The target was the methylated-DNA-[protein]-cysteine S-methyltransferase DNA binding domain-containing protein.

Target sequence: MTHLDKEDFRRGVYDVVRSIPYGRATSYGAIAKAIGYPNMSRLVGRVMGECNSTISGIPAHRVVNSQGVLSAKEAFGNSNEMQKLLEEEGVNIINDRIINWKKVFWDPTEELTIE

Starting minibinder sequence: NKEVRRLKKEAKKYLKKYMAALKELGLEDQQEPYDAEDIPDEGLSPLERTARHYGRKFRVKQRKLFKELLKMYRELMQQ

The predicted pose of the binder on its target:
Amino acid sequence: MTHLDKEDFRRGVYDVVRSIPYGRATSYGAIAKAIGYPNMSRLVGRVMGECNSTISGIPAHRVVNSQGVLSAKEAFGNSNEMQKLLEEEGVNIINDRIINWKKVFWDPTEELTIE
Amino acid sequence: NKEVRRLKKEAKKYLKKYMAALKELGLEDQQEPYDAEDIPDEGLSPLERTARHYGRKFRVKQRKLFKELLKMYRELMQQ
Repeated sequence: MTHLDKEDFRRGVYDVVRSIPYGRATSYGAIAKAIGYPNMSRLVGRVMGECNSTISGIPAHRVVNSQGVLSAKEAFGNSNEMQKLLEEEGVNIINDRIINWKKVFWDPTEELTIE
Repeated sequence: NKEVRRLKKEAKKYLKKYMAALKELGLEDQQEPYDAEDIPDEGLSPLERTARHYGRKFRVKQRKLFKELLKMYRELMQQ
């Protein structure tokens, strides 16, 4: 049996997501690792679903799966909204997949550094 | 700067060991973290104790690293 502090987990997820730069995106797994729960990527996805329906102003559109696929697009008000928001930031998408994903990918564990 | 590099190295080491133990336990992808805080050592298998050990070590280092990096990043970006 384990006790997860759900509020602390949620807060950690939001802290990472707020830090994703314009024109970049990260994955559920990268977020989970960053906040100390590397095997909990599915719970991150659930938290992101709550974010889309509850809190505005969080760049939820910058969170995708590990392959760069917009797997959460149906959680946005219409299914094209997530793609539109990313495209406005210069991120190219074909068939729900971010093009040049390795260049777009922002790893919070590696890239929250002063450059 | 040196502290951040040290924390990254230690966190990466513990993460590798933690995930290896979780894989052997079949716990790689869970809705709840594996964390048997309420179970004494005698109630855990050696592999479960290993996972708890490295999971705790990783979490400590990663949280410290993340807080430091986030503070620096926010100061650089604004406010």

All structures and effects described here were predicted by computer, and none was tested in an experiment.

The first trial made the binder mutation R59T, and my read of the prediction was a large loss in affinity. Arg59, on the binder's second helix, had hydrogen-bonded to the backbone of target Gly36 and rested against target Tyr37. The variant could not be placed reliably on the target, perhaps because threonine is too short to replace those contacts.

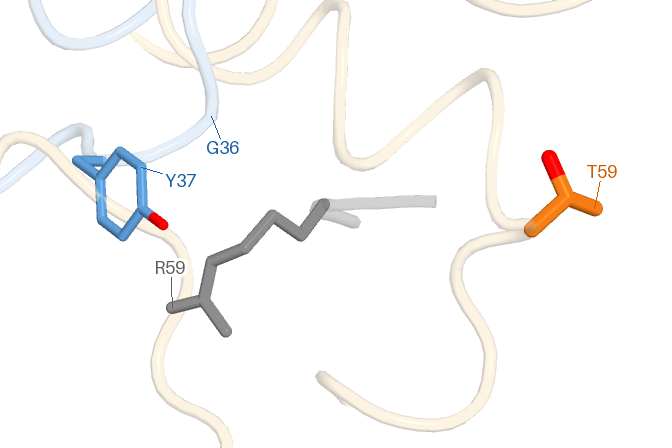
R59T overlaid on the earlier pose, with the old side chain gray, the new one orange, and target Gly36 and Tyr37 blue. Here and below, any dashes link polar atoms that lie close in one sampled model; the discussion ignores those that don't recur across predictions.

As for Q30V with D38M, the binder was predicted to hold the target far more loosely. In the binder's loop, Gln30 had shared a backbone-to-backbone hydrogen bond with target Asn39, while Asp38 only grazed target Met1. No dependable complex emerged. Branched valine may have disturbed the loop's shape, but the two effects could not be separated.

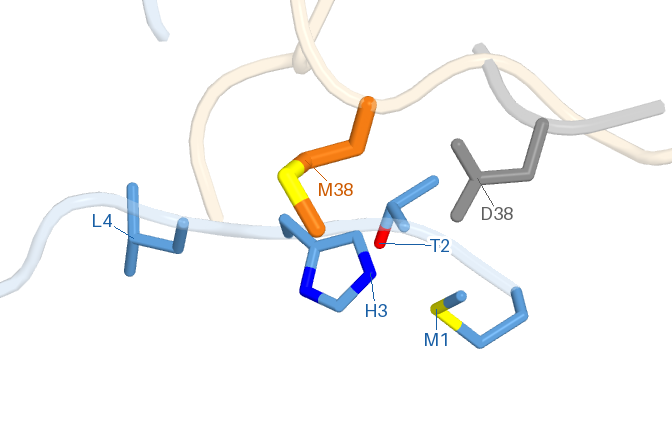
D38M overlaid on the earlier pose, near target Met1, Thr2, His3 and Leu4.

A note on L22S, the third trial: predicted binding went up. Leu22, on the binder's first helix, had leaned against target Asn39, and serine hydrogen-bonded to it instead. The asparagine amide apparently suited a polar partner better than a hydrocarbon one. This variant became the best design so far.

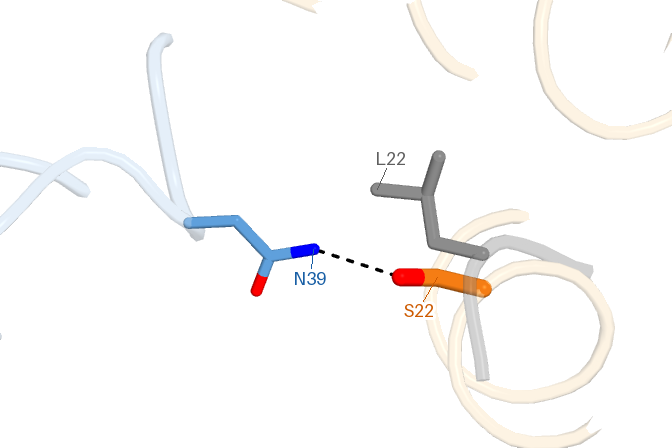
L22S beside target Asn39.

With E32F and A36N, modelled binding came out weaker than for the best design so far. Both loop positions had made only glancing contacts. Phe32 gained a backbone hydrogen bond to target Asn39, while Asn36 found no lasting partner. Elsewhere, binder Lys8 lost its salt bridge to target Glu110, and binder Pro33 and Phe66 parted from target Met40 and Asp15, respectively. These losses may have outweighed the new bond.

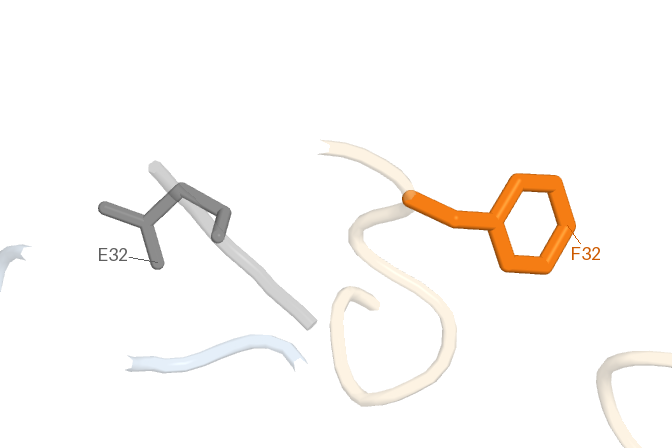
E32F, with the old binder overlaid on the new pose.

The summary for K8R with Q62M was a large predicted setback. On the binder's first helix, Lys8 had paired with target Glu110; on its second, Gln62 had fitted against target Ala34 and Gly36, hydrogen-bonding to the Ala34 backbone. The variant had no convincing placement. Arginine keeps the charge, whereas methionine cannot donate that bond, so Q62M was the likelier, though unproven, cause.

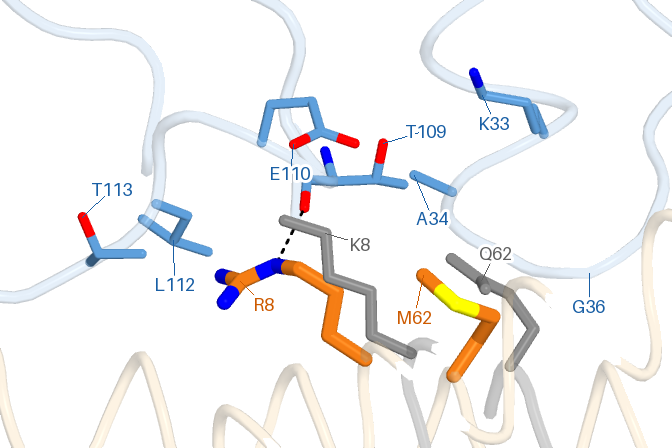
Q62M and K8R, with target residues including Ala34, Gly36, Thr109 and Glu110.

My read on Y18V with R59K was a steep fall in predicted affinity. Binder Tyr18 had touched target Pro38 and hydrogen-bonded to target Asn39, which small, nonpolar valine would struggle to match. Lysine kept the charge of binder Arg59 but lacked its flat guanidinium group for target Gly36 and Tyr37. The binding arrangement became uncertain, and either mutation could have been responsible.

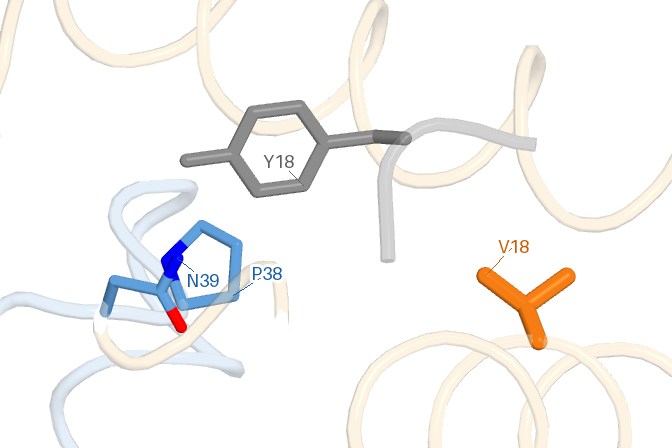
Y18V overlaid on the earlier pose, beside target Pro38 and Asn39.

As for Y73H, the binder was predicted to grip the target more tightly. Tyr73, late in the binder's second helix, had hydrogen-bonded to the backbone of target Ser19. Histidine stayed against target Ser19 and Leu112 but bonded to the Leu112 backbone instead. Binder Leu69 and Met72 gained contacts with target Thr109 and Thr113, respectively, although some packing on target Asp15 and Ile114 disappeared. The smaller ring plausibly let the helix settle more favorably, and Y73H was carried forward.

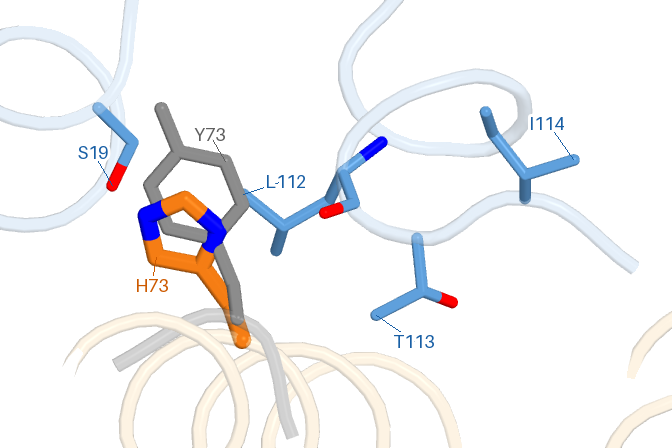
Y73H among target Ser19, Leu112, Thr113 and Ile114.

A note on V4I: computed binding stayed about the same. Val4, near the start of the binder's first helix, had only brushed target Glu115, and isoleucine made no persistent contact. An extra methylene at the edge of the interface seemed to matter little, and the mutation was not kept.

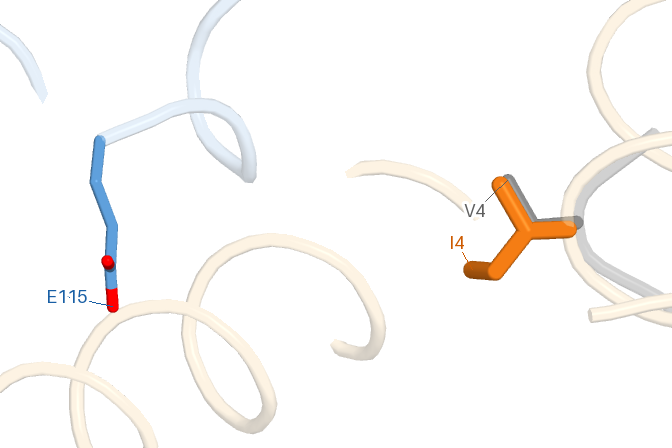
V4I near target Glu115.

With E32D and H73E, predicted binding came out far weaker than for the best design so far. Binder Asp32 lay against target Asn39, while binder Glu73 hydrogen-bonded to target Ser19 but lacked histidine's contacts with target Leu112. The binder shifted, and its loop lost contacts with target Leu4 and Arg42 and a backbone bond to target Asn39. A carboxylate cannot donate a hydrogen bond as histidine can, which may explain part of the loss.

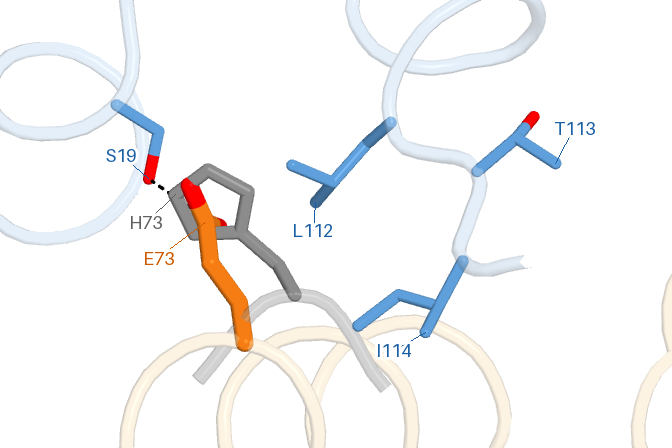
H73E with target Ser19, Leu112, Thr113 and Ile114.

The summary for F58Q was a severe setback in predicted binding. Phe58, on the binder's second helix, had covered target Lys33, Gly36 and Pro38, and with glutamine no trustworthy pose remained. Glycine and proline offer a surface on which an aromatic ring can lie, and a flexible polar side chain was probably a poor substitute.

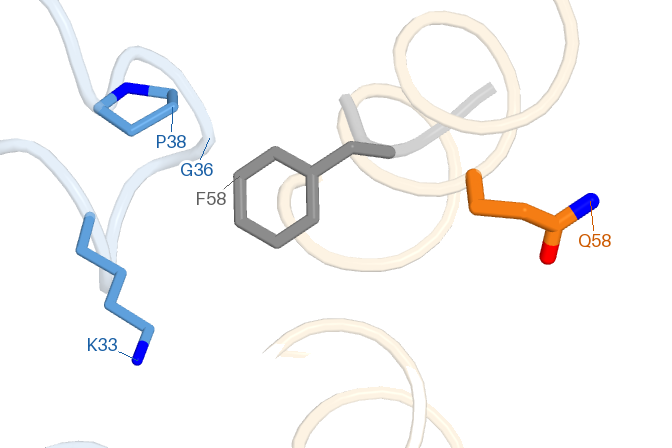
F58Q beside target Lys33, Gly36 and Pro38.

My read on Y18H with S22R was a gain in predicted affinity. Both first-helix positions kept their hydrogen bonds to target Asn39. Binder His18 gave up tyrosine's packing, while the longer Arg22 added packing against that asparagine. In the loop, binder Gln31 gained hydrogen bonds to target Ser41 and the backbone of target Arg42, as binder Asp29, Gln30 and Pro33 each lost a contact. This rearrangement may have helped, though neither mutation could be credited alone. Both entered the best design so far.

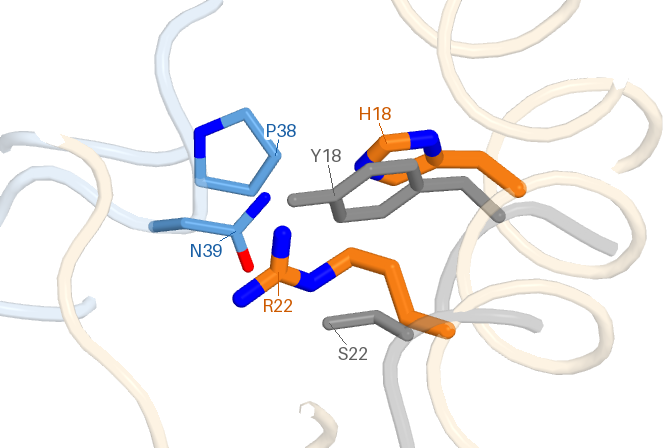
Y18H and S22R beside target Pro38 and Asn39.

As for Q31E with H73Y, the modelled binder held the target more loosely. Binder Glu31 preserved the hydrogen bonds to target Ser41 and Arg42 and added some packing. The restored Tyr73, however, touched only target Ser19, and binder Leu69 and Met72 lost the contacts that had arrived with histidine. That mirrored the earlier Y73H trial and pointed to position 73 as the probable cause.

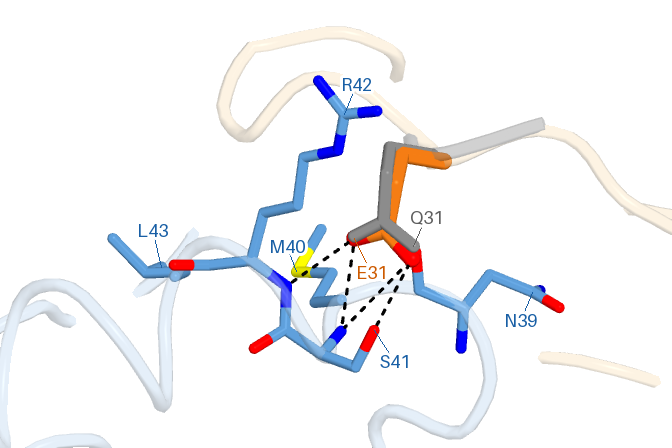
Q31E alongside target Asn39, Met40, Ser41, Arg42 and Leu43.

A note on H18L: predicted binding stayed roughly level. Leucine gave up the hydrogen bond from binder His18 to target Asn39 and only skimmed that residue and Pro38. Binder Asp38 also lost a bond to target His3. Both bonds seemed dispensable, the first perhaps because binder Arg22 also engaged the same asparagine. The binder kept His18.

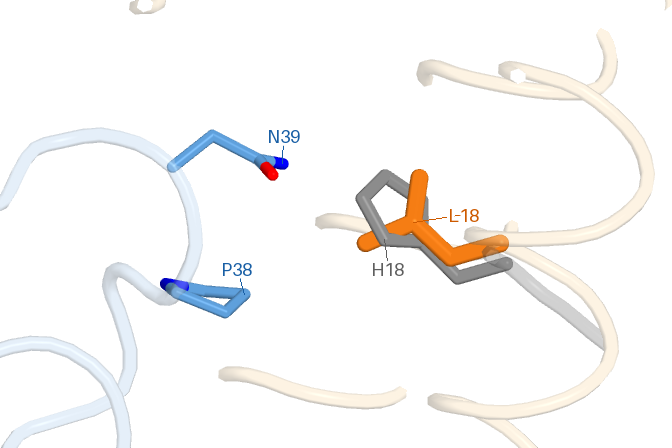
H18L near target Pro38 and Asn39.

With Q62W and H73S, computed binding came out much weaker than for the best design so far, and no credible complex formed. Bulky tryptophan may not have fitted where binder Gln62 had hydrogen-bonded to target Ala34 and Thr109. Serine was probably too small to span target Ser19 and Leu112 as binder His73 had. The share of each mutation remained unknown.

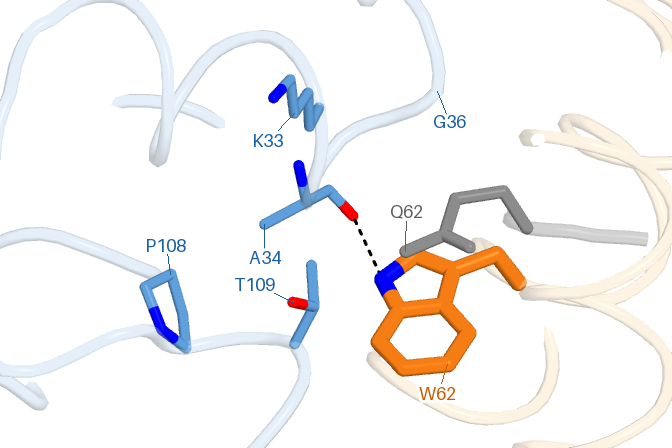
Q62W among target Lys33, Ala34, Gly36, Pro108 and Thr109.

The summary for K8H with H73L was a predicted setback. Binder His8 replaced the salt bridge to target Glu110 with a hydrogen bond and touched target Thr113. Binder Leu73, whose side chain cannot hydrogen-bond, kept only target Ser19, and neighbors on its helix lost contacts with target Leu112 and Thr109. This fitted a preference for histidine at 73, though the lost charge pair could also have mattered.

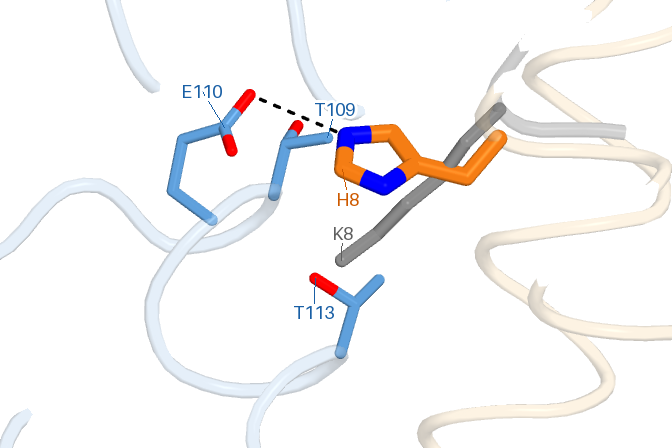
K8H near target Thr109, Glu110 and Thr113.

My read on R22K with L69V was a large drop in expected affinity. Binder Arg22 had bonded to and lain along target Asn39, and binder Leu69 had nestled among target Thr109, Leu112 and Thr113. Both mutations kept the general chemistry but shortened the side chain, so reach may have mattered. Without a reliable structure, the contacts could not show where.

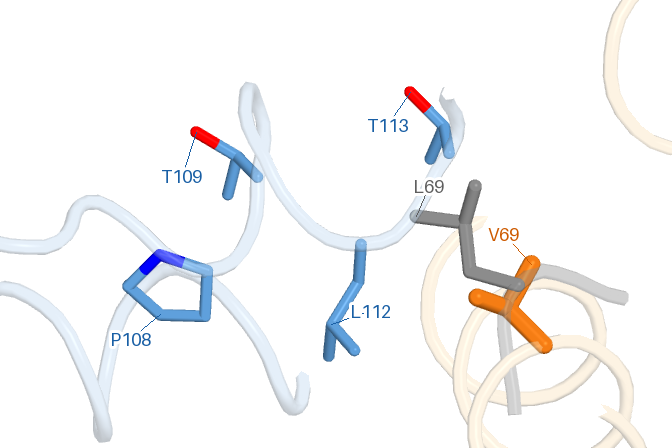
L69V among target Pro108, Thr109, Leu112 and Thr113.

As for Y34E with L70I, the prediction was tighter binding. In the binder's loop, Tyr34 had rested on target Leu4 and Lys6. Glutamate formed salt bridges with target Lys6 and Arg46 while contacting target Leu4, Met40 and Leu43. Binder Ile70 simply kept leucine's contacts with target Asp15 and Leu112. The new charge pairs were the likelier explanation, although Y34E was never tried alone. Both mutations were carried forward.

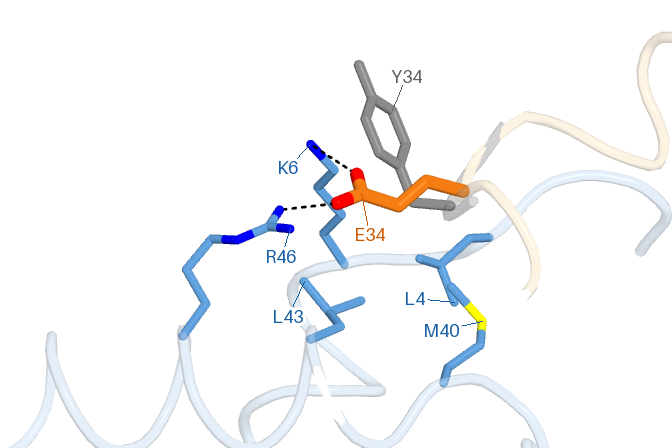
Y34E with target Leu4, Lys6, Met40, Leu43 and Arg46.

A note on L15F with R56K: modelled binding hardly moved. On the binder's first helix, phenylalanine met target Lys33 and Pro38 just as leucine had, so the larger ring found no new partners. On its second helix, neither arginine nor lysine at 56 engaged the target consistently. Neither mutation was kept.

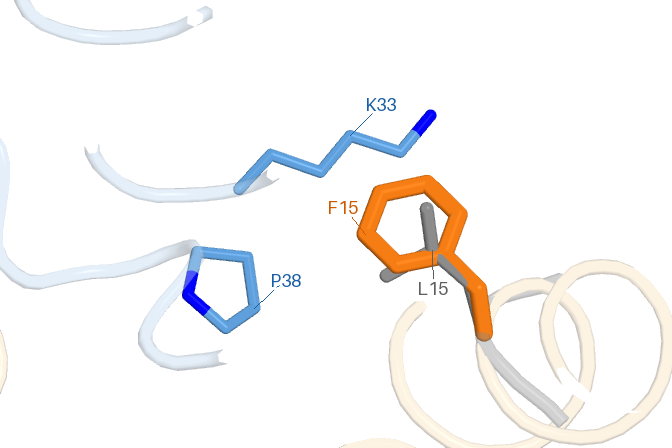
L15F beside target Lys33 and Pro38.

The best design overall came from the Y34E and L70I trial. It carried Y18H, L22R, Y34E, L70I and Y73H relative to the start, and was predicted to bind far better.

Final sequence: NKEVRRLKKEAKKYLKKHMAARKELGLEDQQEPEDAEDIPDEGLSPLERTARHYGRKFRVKQRKLFKELIKMHRELMQQ

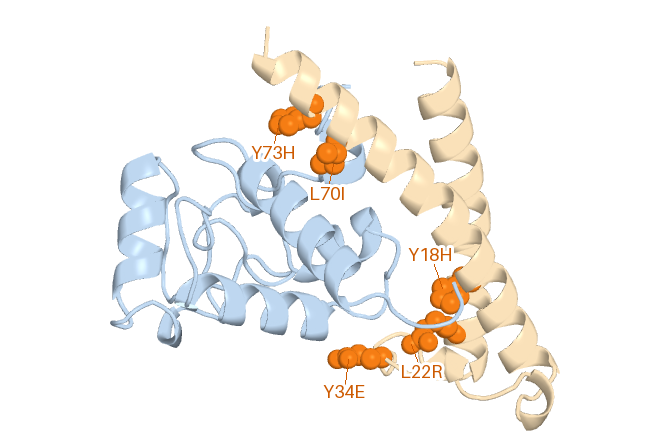
The whole final complex, with the target pale blue, the binder pale orange, and side chains that differ from the start as orange spheres.

The predictions favored a binder whose second helix covered the target from Ala34 to Pro38, with an aromatic ring at binder position 58, arginine at 59 and a hydrogen-bonding glutamine at 62. Single mutations supported the first two, while the third rested on paired ones. Farther along the binder, they favored leucine at 69 and histidine at 73, whose compact polar ring joined target Ser19 to Leu112. Binder Phe66 supplied nonpolar packing, and binder Arg63 and Arg74 paired with target Asp8 and Asp15, although these three were never varied.

Elsewhere the predictions favored polar partners: a hydrogen-bonding side chain at binder position 22 for target Asn39, glutamine at 31 for target Ser41 and Arg42, glutamate at 34 between target Lys6 and Arg46, and lysine at 8 facing target Glu110. Of these, only position 22 was tested alone. The mutations at binder positions 4, 15 and 56 made little difference, as did leucine at 18. The changes to avoid were replacing binder Phe58, Arg59, Gln62 or His73, and shortening the side chains at 22 and 69 together, however conservative that looked.